The target was immunity protein 8 of a Streptomyces polymorphic toxin system.

Target sequence: MEKVTVPAGLKSALSEKFGGVGDPEFLLSEISLAGDTENLTLSMHVTVALGSERREKWLLRLELSGGDAEAALPHAPAETYNWLALMVQANVIEWWHTRNTAPNIPEPPRRIG

Starting minibinder sequence: EKLSEASKEIFRKYYRYLKFLEERGKADNVEYIDEDDDIGYTAKIKNISFAEQFELFREFEEEERKEAERR

All structures and effects were computed rather than measured, with each outcome drawn from a comparison of predicted interfaces.

## Variant 1: Phe54Ile

Phe54Ile, in the binder's second helix, was predicted to diminish binding. The phenylalanine had rested against target Ala72, Leu73, Thr80, Trp83 and Leu84, whereas the variant could not be placed reliably. A smaller, β-branched side chain may have fitted this largely nonpolar patch poorly. The starting design remained the parent.

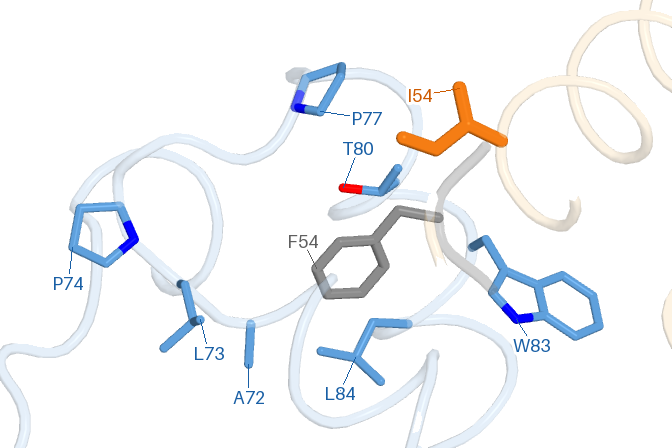
Phe54Ile near target Ala72, Leu73, Thr80, Trp83 and Leu84, with the old side chain gray, the new one orange and target residues blue. In every panel, a dashed line is a polar contact in that particular model; the text goes by what most predictions agree on, which may be fewer bonds.

## Variant 2: Thr42Lys/Phe54Leu

Pairing Thr42Lys in the second strand with Phe54Leu diminished predicted binding. Thr42 had touched target Glu94 and Pro103, and Phe54 the patch around target Trp83. No dependable binding mode emerged, and neither replacement could be blamed alone. Both were dropped.

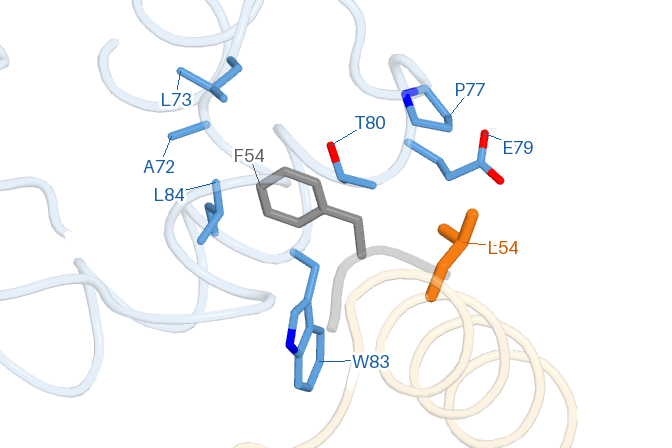
Phe54Leu beside target Ala72, Leu73, Thr80 and Trp83.

## Variant 3: Glu1Ser/Phe50Lys

Glu1Ser at the N-terminus and Phe50Lys in the second helix were together predicted to diminish binding. Glu1 had formed a salt bridge with target Arg99, while Phe50 had lain against target Leu40, Leu64, Ser65, Gly66, Gly67 and Trp83. The variant's placement was uncertain, but lysine plausibly suited that uncharged surface badly. The parent was retained.

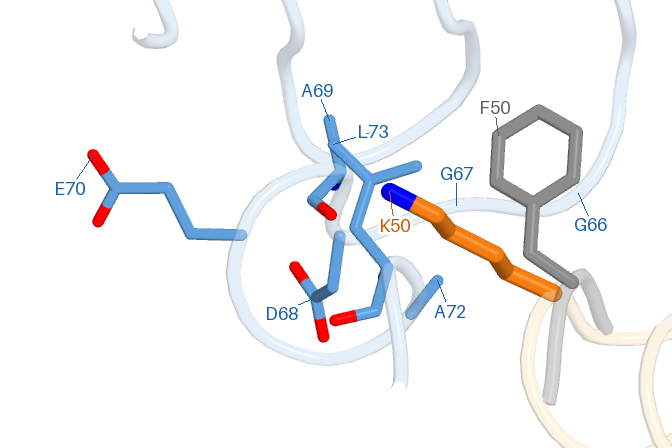
Phe50Lys near target Gly66, Gly67 and Glu70, with the variant laid onto the parent's pose.

## Variant 4: Tyr17Arg

In the first helix, Tyr17Arg was predicted to boost binding. Tyrosine had simply leaned on target Trp83; arginine kept that contact and added a hydrogen bond to the tryptophan's backbone. Its long chain and hydrogen-donating tip probably let it do both jobs.

The binder also shifted. Its Ile39 reached target His97, and its Tyr41 gained a hydrogen bond to target Asn91 and a backbone hydrogen bond to target Glu94. Binder Ile33 and Thr42 left target Pro103, and binder Phe50 left target Leu40. This variant became the parent.

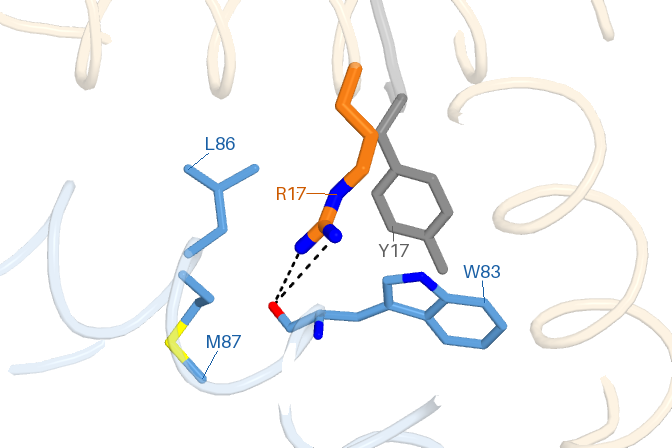
Tyr17Arg beside target Trp83, Leu86 and Met87.

## Variant 5: Ser4Asn/Tyr14Trp

Ser4Asn/Tyr14Trp, in the N-terminal loop and first helix, sharply diminished predicted binding. Ser4 had only grazed target Asp23, but Tyr14 had sat against target Leu86, Met87 and Ala90. The variant found no convincing position and was discarded. Crowding by the larger indole seemed the likelier cause, although it was not tested separately.

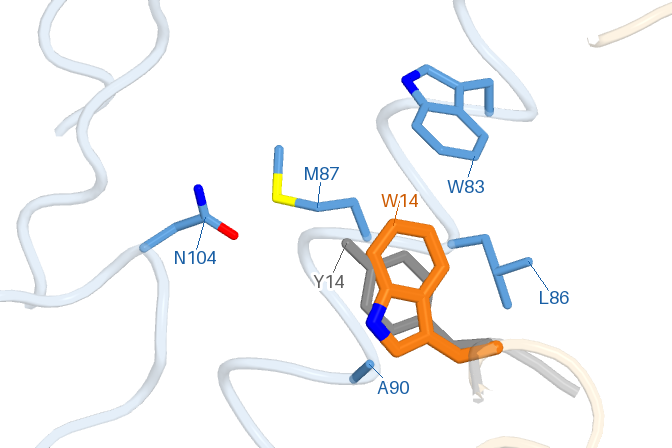
Tyr14Trp among target Trp83, Leu86, Met87 and Ala90.

## Variant 6: Ile39Val

Ile39Val, in the second strand, was predicted to diminish binding. Isoleucine had pressed against target His97, which valine, a carbon shorter, scarcely reached. A new contact between binder Tyr41 and target Ala90 apparently did not compensate, and isoleucine stayed.

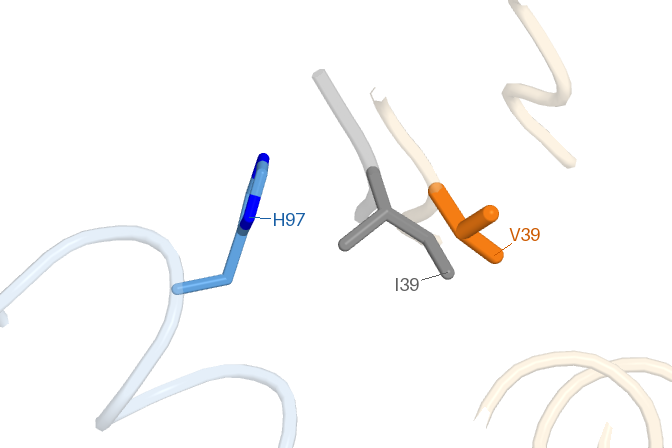
Ile39Val next to target His97.

## Variant 7: Phe50Tyr

Adding a hydroxyl through Phe50Tyr was predicted to diminish binding greatly. In this parent, the ring nestled among target Gly67, Glu70, Ala71, Pro77 and Thr80; with tyrosine, the complex could not be modelled with confidence. The hydroxyl may have lacked room or a partner to repay its loss of water. Phenylalanine was kept.

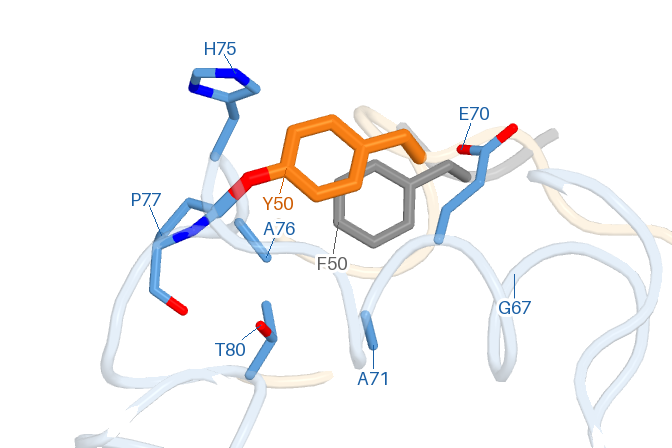
Phe50Tyr among target Gly67, Glu70, Ala71, Pro77 and Thr80.

## Variant 8: Phe11Met/Phe54Leu

With one replacement in each helix, Phe11Met/Phe54Leu boosted predicted binding. Met11 preserved the contacts with target Ala90, Ile93 and Glu94. Leu54 touched only target Glu79, where phenylalanine had also met Pro77, Thr80 and Trp83. Elsewhere, binder Ile10 gained target Phe18, and binder Tyr41 lost its backbone hydrogen bond to target Glu94.

Flexible methionine may have helped the first helix settle, but neither replacement was isolated, and Phe54Leu had earlier belonged to an unfavorable pair. Both were carried forward.

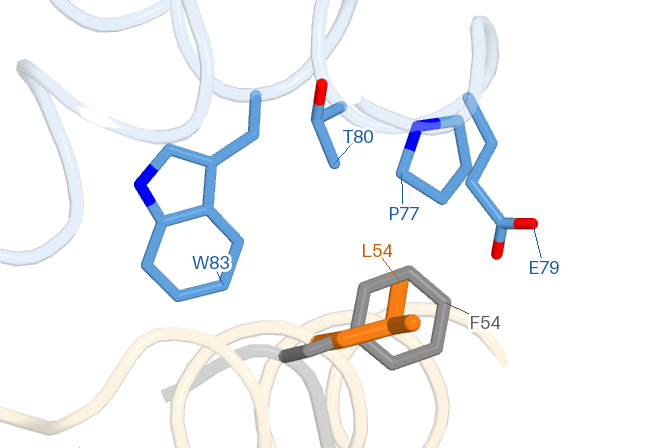
Phe54Leu beside target Pro77, Glu79, Thr80 and Trp83.

## Variant 9: Asp38Lys/Tyr41Phe

The second-strand pair Asp38Lys/Tyr41Phe was predicted to boost binding. Asp38 had brushed target His97, and Lys38 made no lasting contact. Tyr41 had hydrogen-bonded to target Asn91 and touched Glu94 and Pro103; Phe41 instead met target Ala90 and restored the backbone hydrogen bond to Glu94. Shedding the hydroxyl perhaps seated the strand better, though the charge reversal could also have contributed. The pair joined the parent.

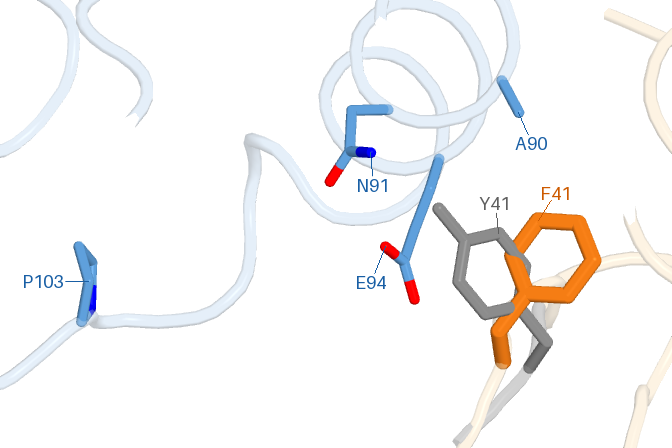
Tyr41Phe near target Ala90, Asn91, Glu94 and Pro103.

## Variant 10: Leu3Phe/Phe57Leu

Predicted binding diminished with Leu3Phe/Phe57Leu, in the N-terminal loop and second helix. Position 3 still touched target Ile93 and His97, and position 57 still touched target Trp83, although binder Phe50 lost target Ala76. Such similar contacts offered no clear explanation. Neither replacement was kept.

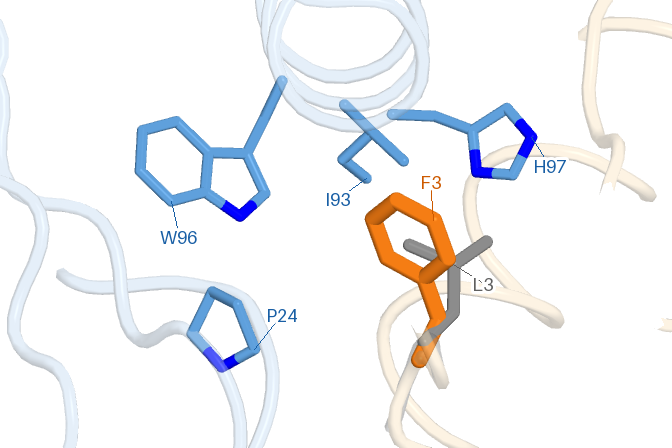
Leu3Phe near target Pro24, Ile93, Trp96 and His97.

## Variant 11: Glu61Phe

Glu61Phe, farther along the second helix, was predicted to diminish binding markedly. Glutamate had lain against target Trp83, but phenylalanine found no stable partner. Binder Ile10, Phe50 and Leu54 also lost target Phe18, Ala76 and Trp83, respectively, suggesting that the ring disturbed the wider fit. The parent was unchanged.

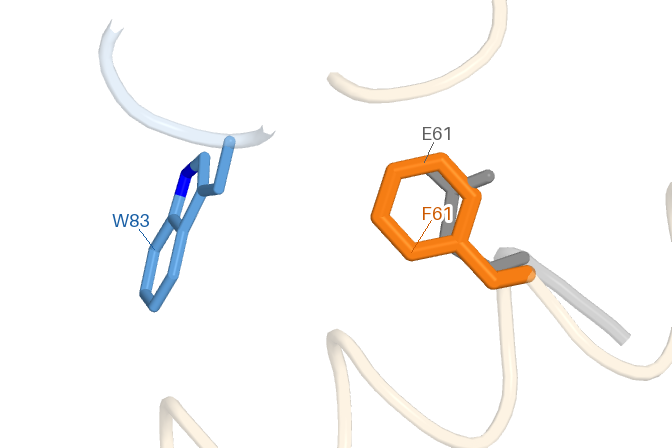
Glu61Phe beside target Trp83.

## Variant 12: Leu3Tyr/Leu54Lys

Leu3Tyr/Leu54Lys strongly diminished predicted binding. Tyr3 kept target His97 but lost Ile93, while Lys54 kept target Pro77 but lost Trp83, both of which Leu54 touched in this parent. The more polar side chains probably gave up useful hydrophobic packing, though their separate costs were unknown. Both leucines were retained.

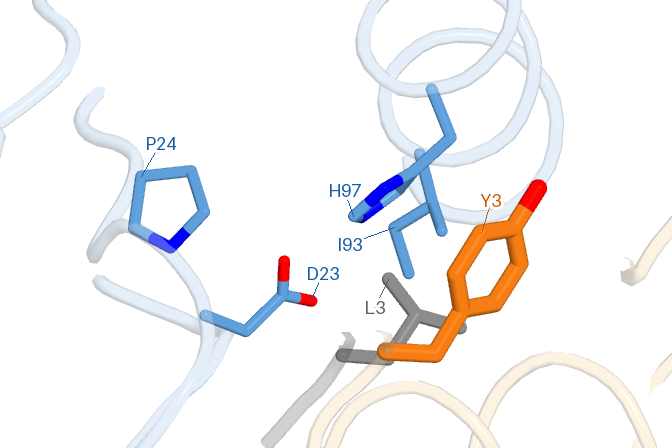
Leu3Tyr near target Asp23, Pro24, Ile93 and His97.

## Variant 13: Phe50Tyr/Arg58Leu

Within the second helix, Phe50Tyr/Arg58Leu was predicted to diminish binding severely. Tyr50 stayed in the phenylalanine's site but lost target Gly67. Arg58 had formed a salt bridge with target Glu79 and leaned on Trp83, and leucine did neither. Binder Leu54 also lost target Pro77 and Trp83.

Binder Arg17 gained target Leu86, binder Leu21 reached target Trp83, and binder Asp37 made a backbone hydrogen bond to target His97, evidently without making up the loss. Because Phe50Tyr alone had been very costly, the salt bridge's value remained unclear. The variant was dropped.

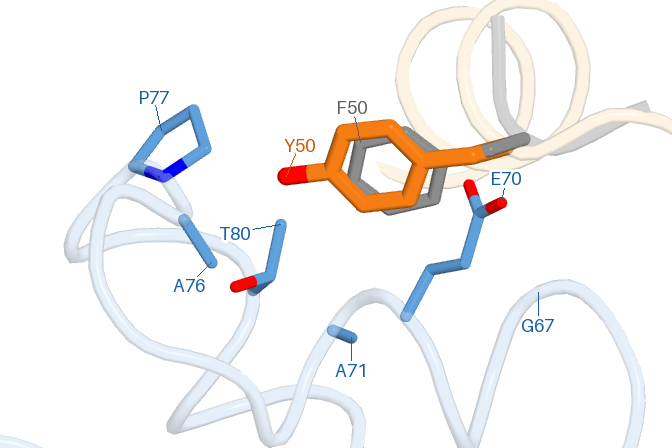
Phe50Tyr among target Gly67, Glu70, Ala71, Ala76, Pro77 and Thr80.

## Variant 14: Lys2Met/Glu61Tyr

Combining Lys2Met in the N-terminal loop with Glu61Tyr greatly diminished predicted binding. Lys2 had skimmed target Asp23, Pro24 and His97, and methionine skimmed only His97. Tyr61 maintained contact with target Trp83, yet binder Ile10 and Phe50 again lost target Phe18 and Ala76. The resemblance to Glu61Phe suggested that an aromatic ring was unsuitable here. The parent stood.

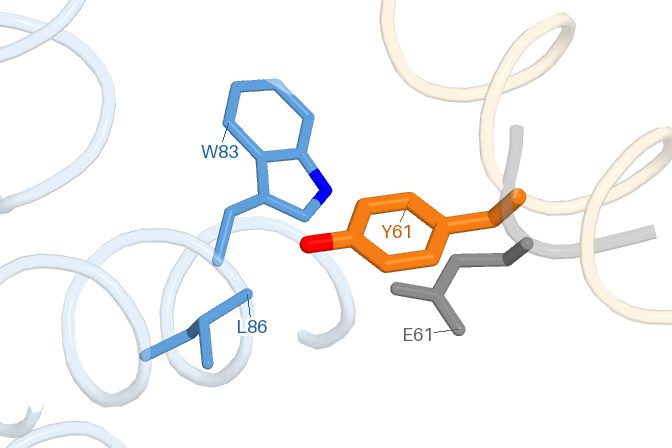
Glu61Tyr beside target Trp83 and Leu86.

## Variant 15: Met11Arg

Met11Arg, in the first helix, was predicted to diminish binding steeply. Methionine had covered target Ala90, Ile93 and Glu94. Arginine kept Ile93 and formed a salt bridge with Glu94, but lost Ala90. The ion pair probably could not repay the lost packing and the cost of partly burying a charge. Methionine stayed.

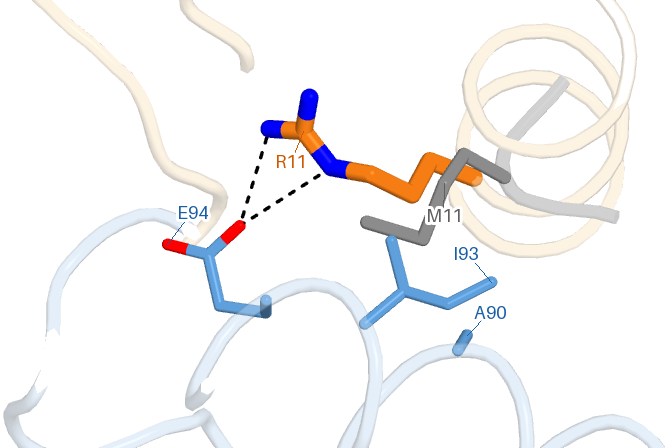
Met11Arg against target Ala90, Ile93 and Glu94.

## Variant 16: Glu1Ser

On its own, Glu1Ser was predicted to boost binding. In this parent, Glu1 only grazed target Trp96, His97 and Arg99. Serine made no persistent contact, and binder Leu3 lost target Ile93, so the contacts did not explain the gain. The result did point toward Phe50Lys as the liability in variant 3, albeit in a different parent. Serine was adopted.

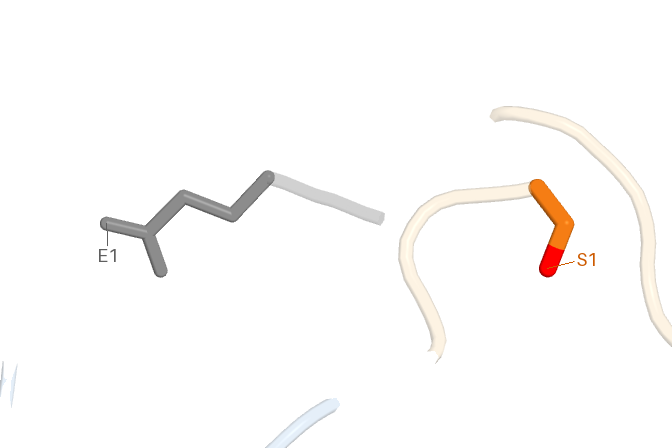
Glu1Ser with the old binder laid onto the new pose and no target residue close enough to be drawn.

## What the predictions favored

The best design carried Glu1Ser/Phe11Met/Tyr17Arg/Asp38Lys/Tyr41Phe/Phe54Leu. Its interface was modelled with confidence, and its predicted binding was far better than that of the starting design.

Final sequence: SKLSEASKEIMRKYYRRLKFLEERGKADNVEYIDEDDKIGFTAKIKNISFAEQLELFREFEEEERKEAERR

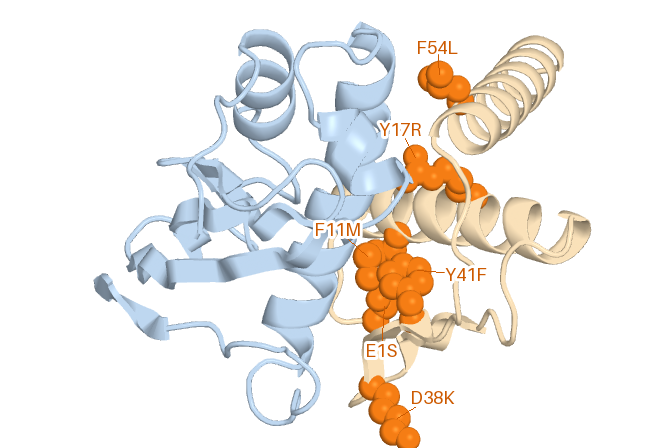
The whole final complex, with the target pale blue, the binder pale orange and side chains that differ from the start as orange spheres.

The predictions favored mostly nonpolar coverage of the target's helical surface from Trp83 to His97. On the binder's first helix, that meant aliphatic Ile10, an uncharged, hydrophobic side chain such as methionine at 11, and Tyr14. Arginine suited position 17, where it both touched target Trp83 and hydrogen-bonded to its backbone. Binder Leu3 and Ile39 covered target His97, with isoleucine preferred to the shorter valine at 39, while binder Phe41 combined packing with a backbone hydrogen bond.

On the second helix, the predictions favored an unsubstituted phenyl ring at 50, with hydrophobic Leu54 and Phe57 around target Trp83. Polar contacts accompanied them, from binder Gln53 to target Asp68 and from binder Arg58 to target Glu79, though neither was tested alone.

The clearest things to avoid were tyrosine at 50, arginine at 11 and an aromatic ring at 61, followed by valine at 39 and, in the starting design, isoleucine at 54. Tryptophan at 14, aromatics at 3, lysine at 50 or 54, and leucine at 57 or 58 were disfavored only as members of pairs. Overall, predicted binding seemed to depend more on preserving close packing than on adding bulk or a salt bridge.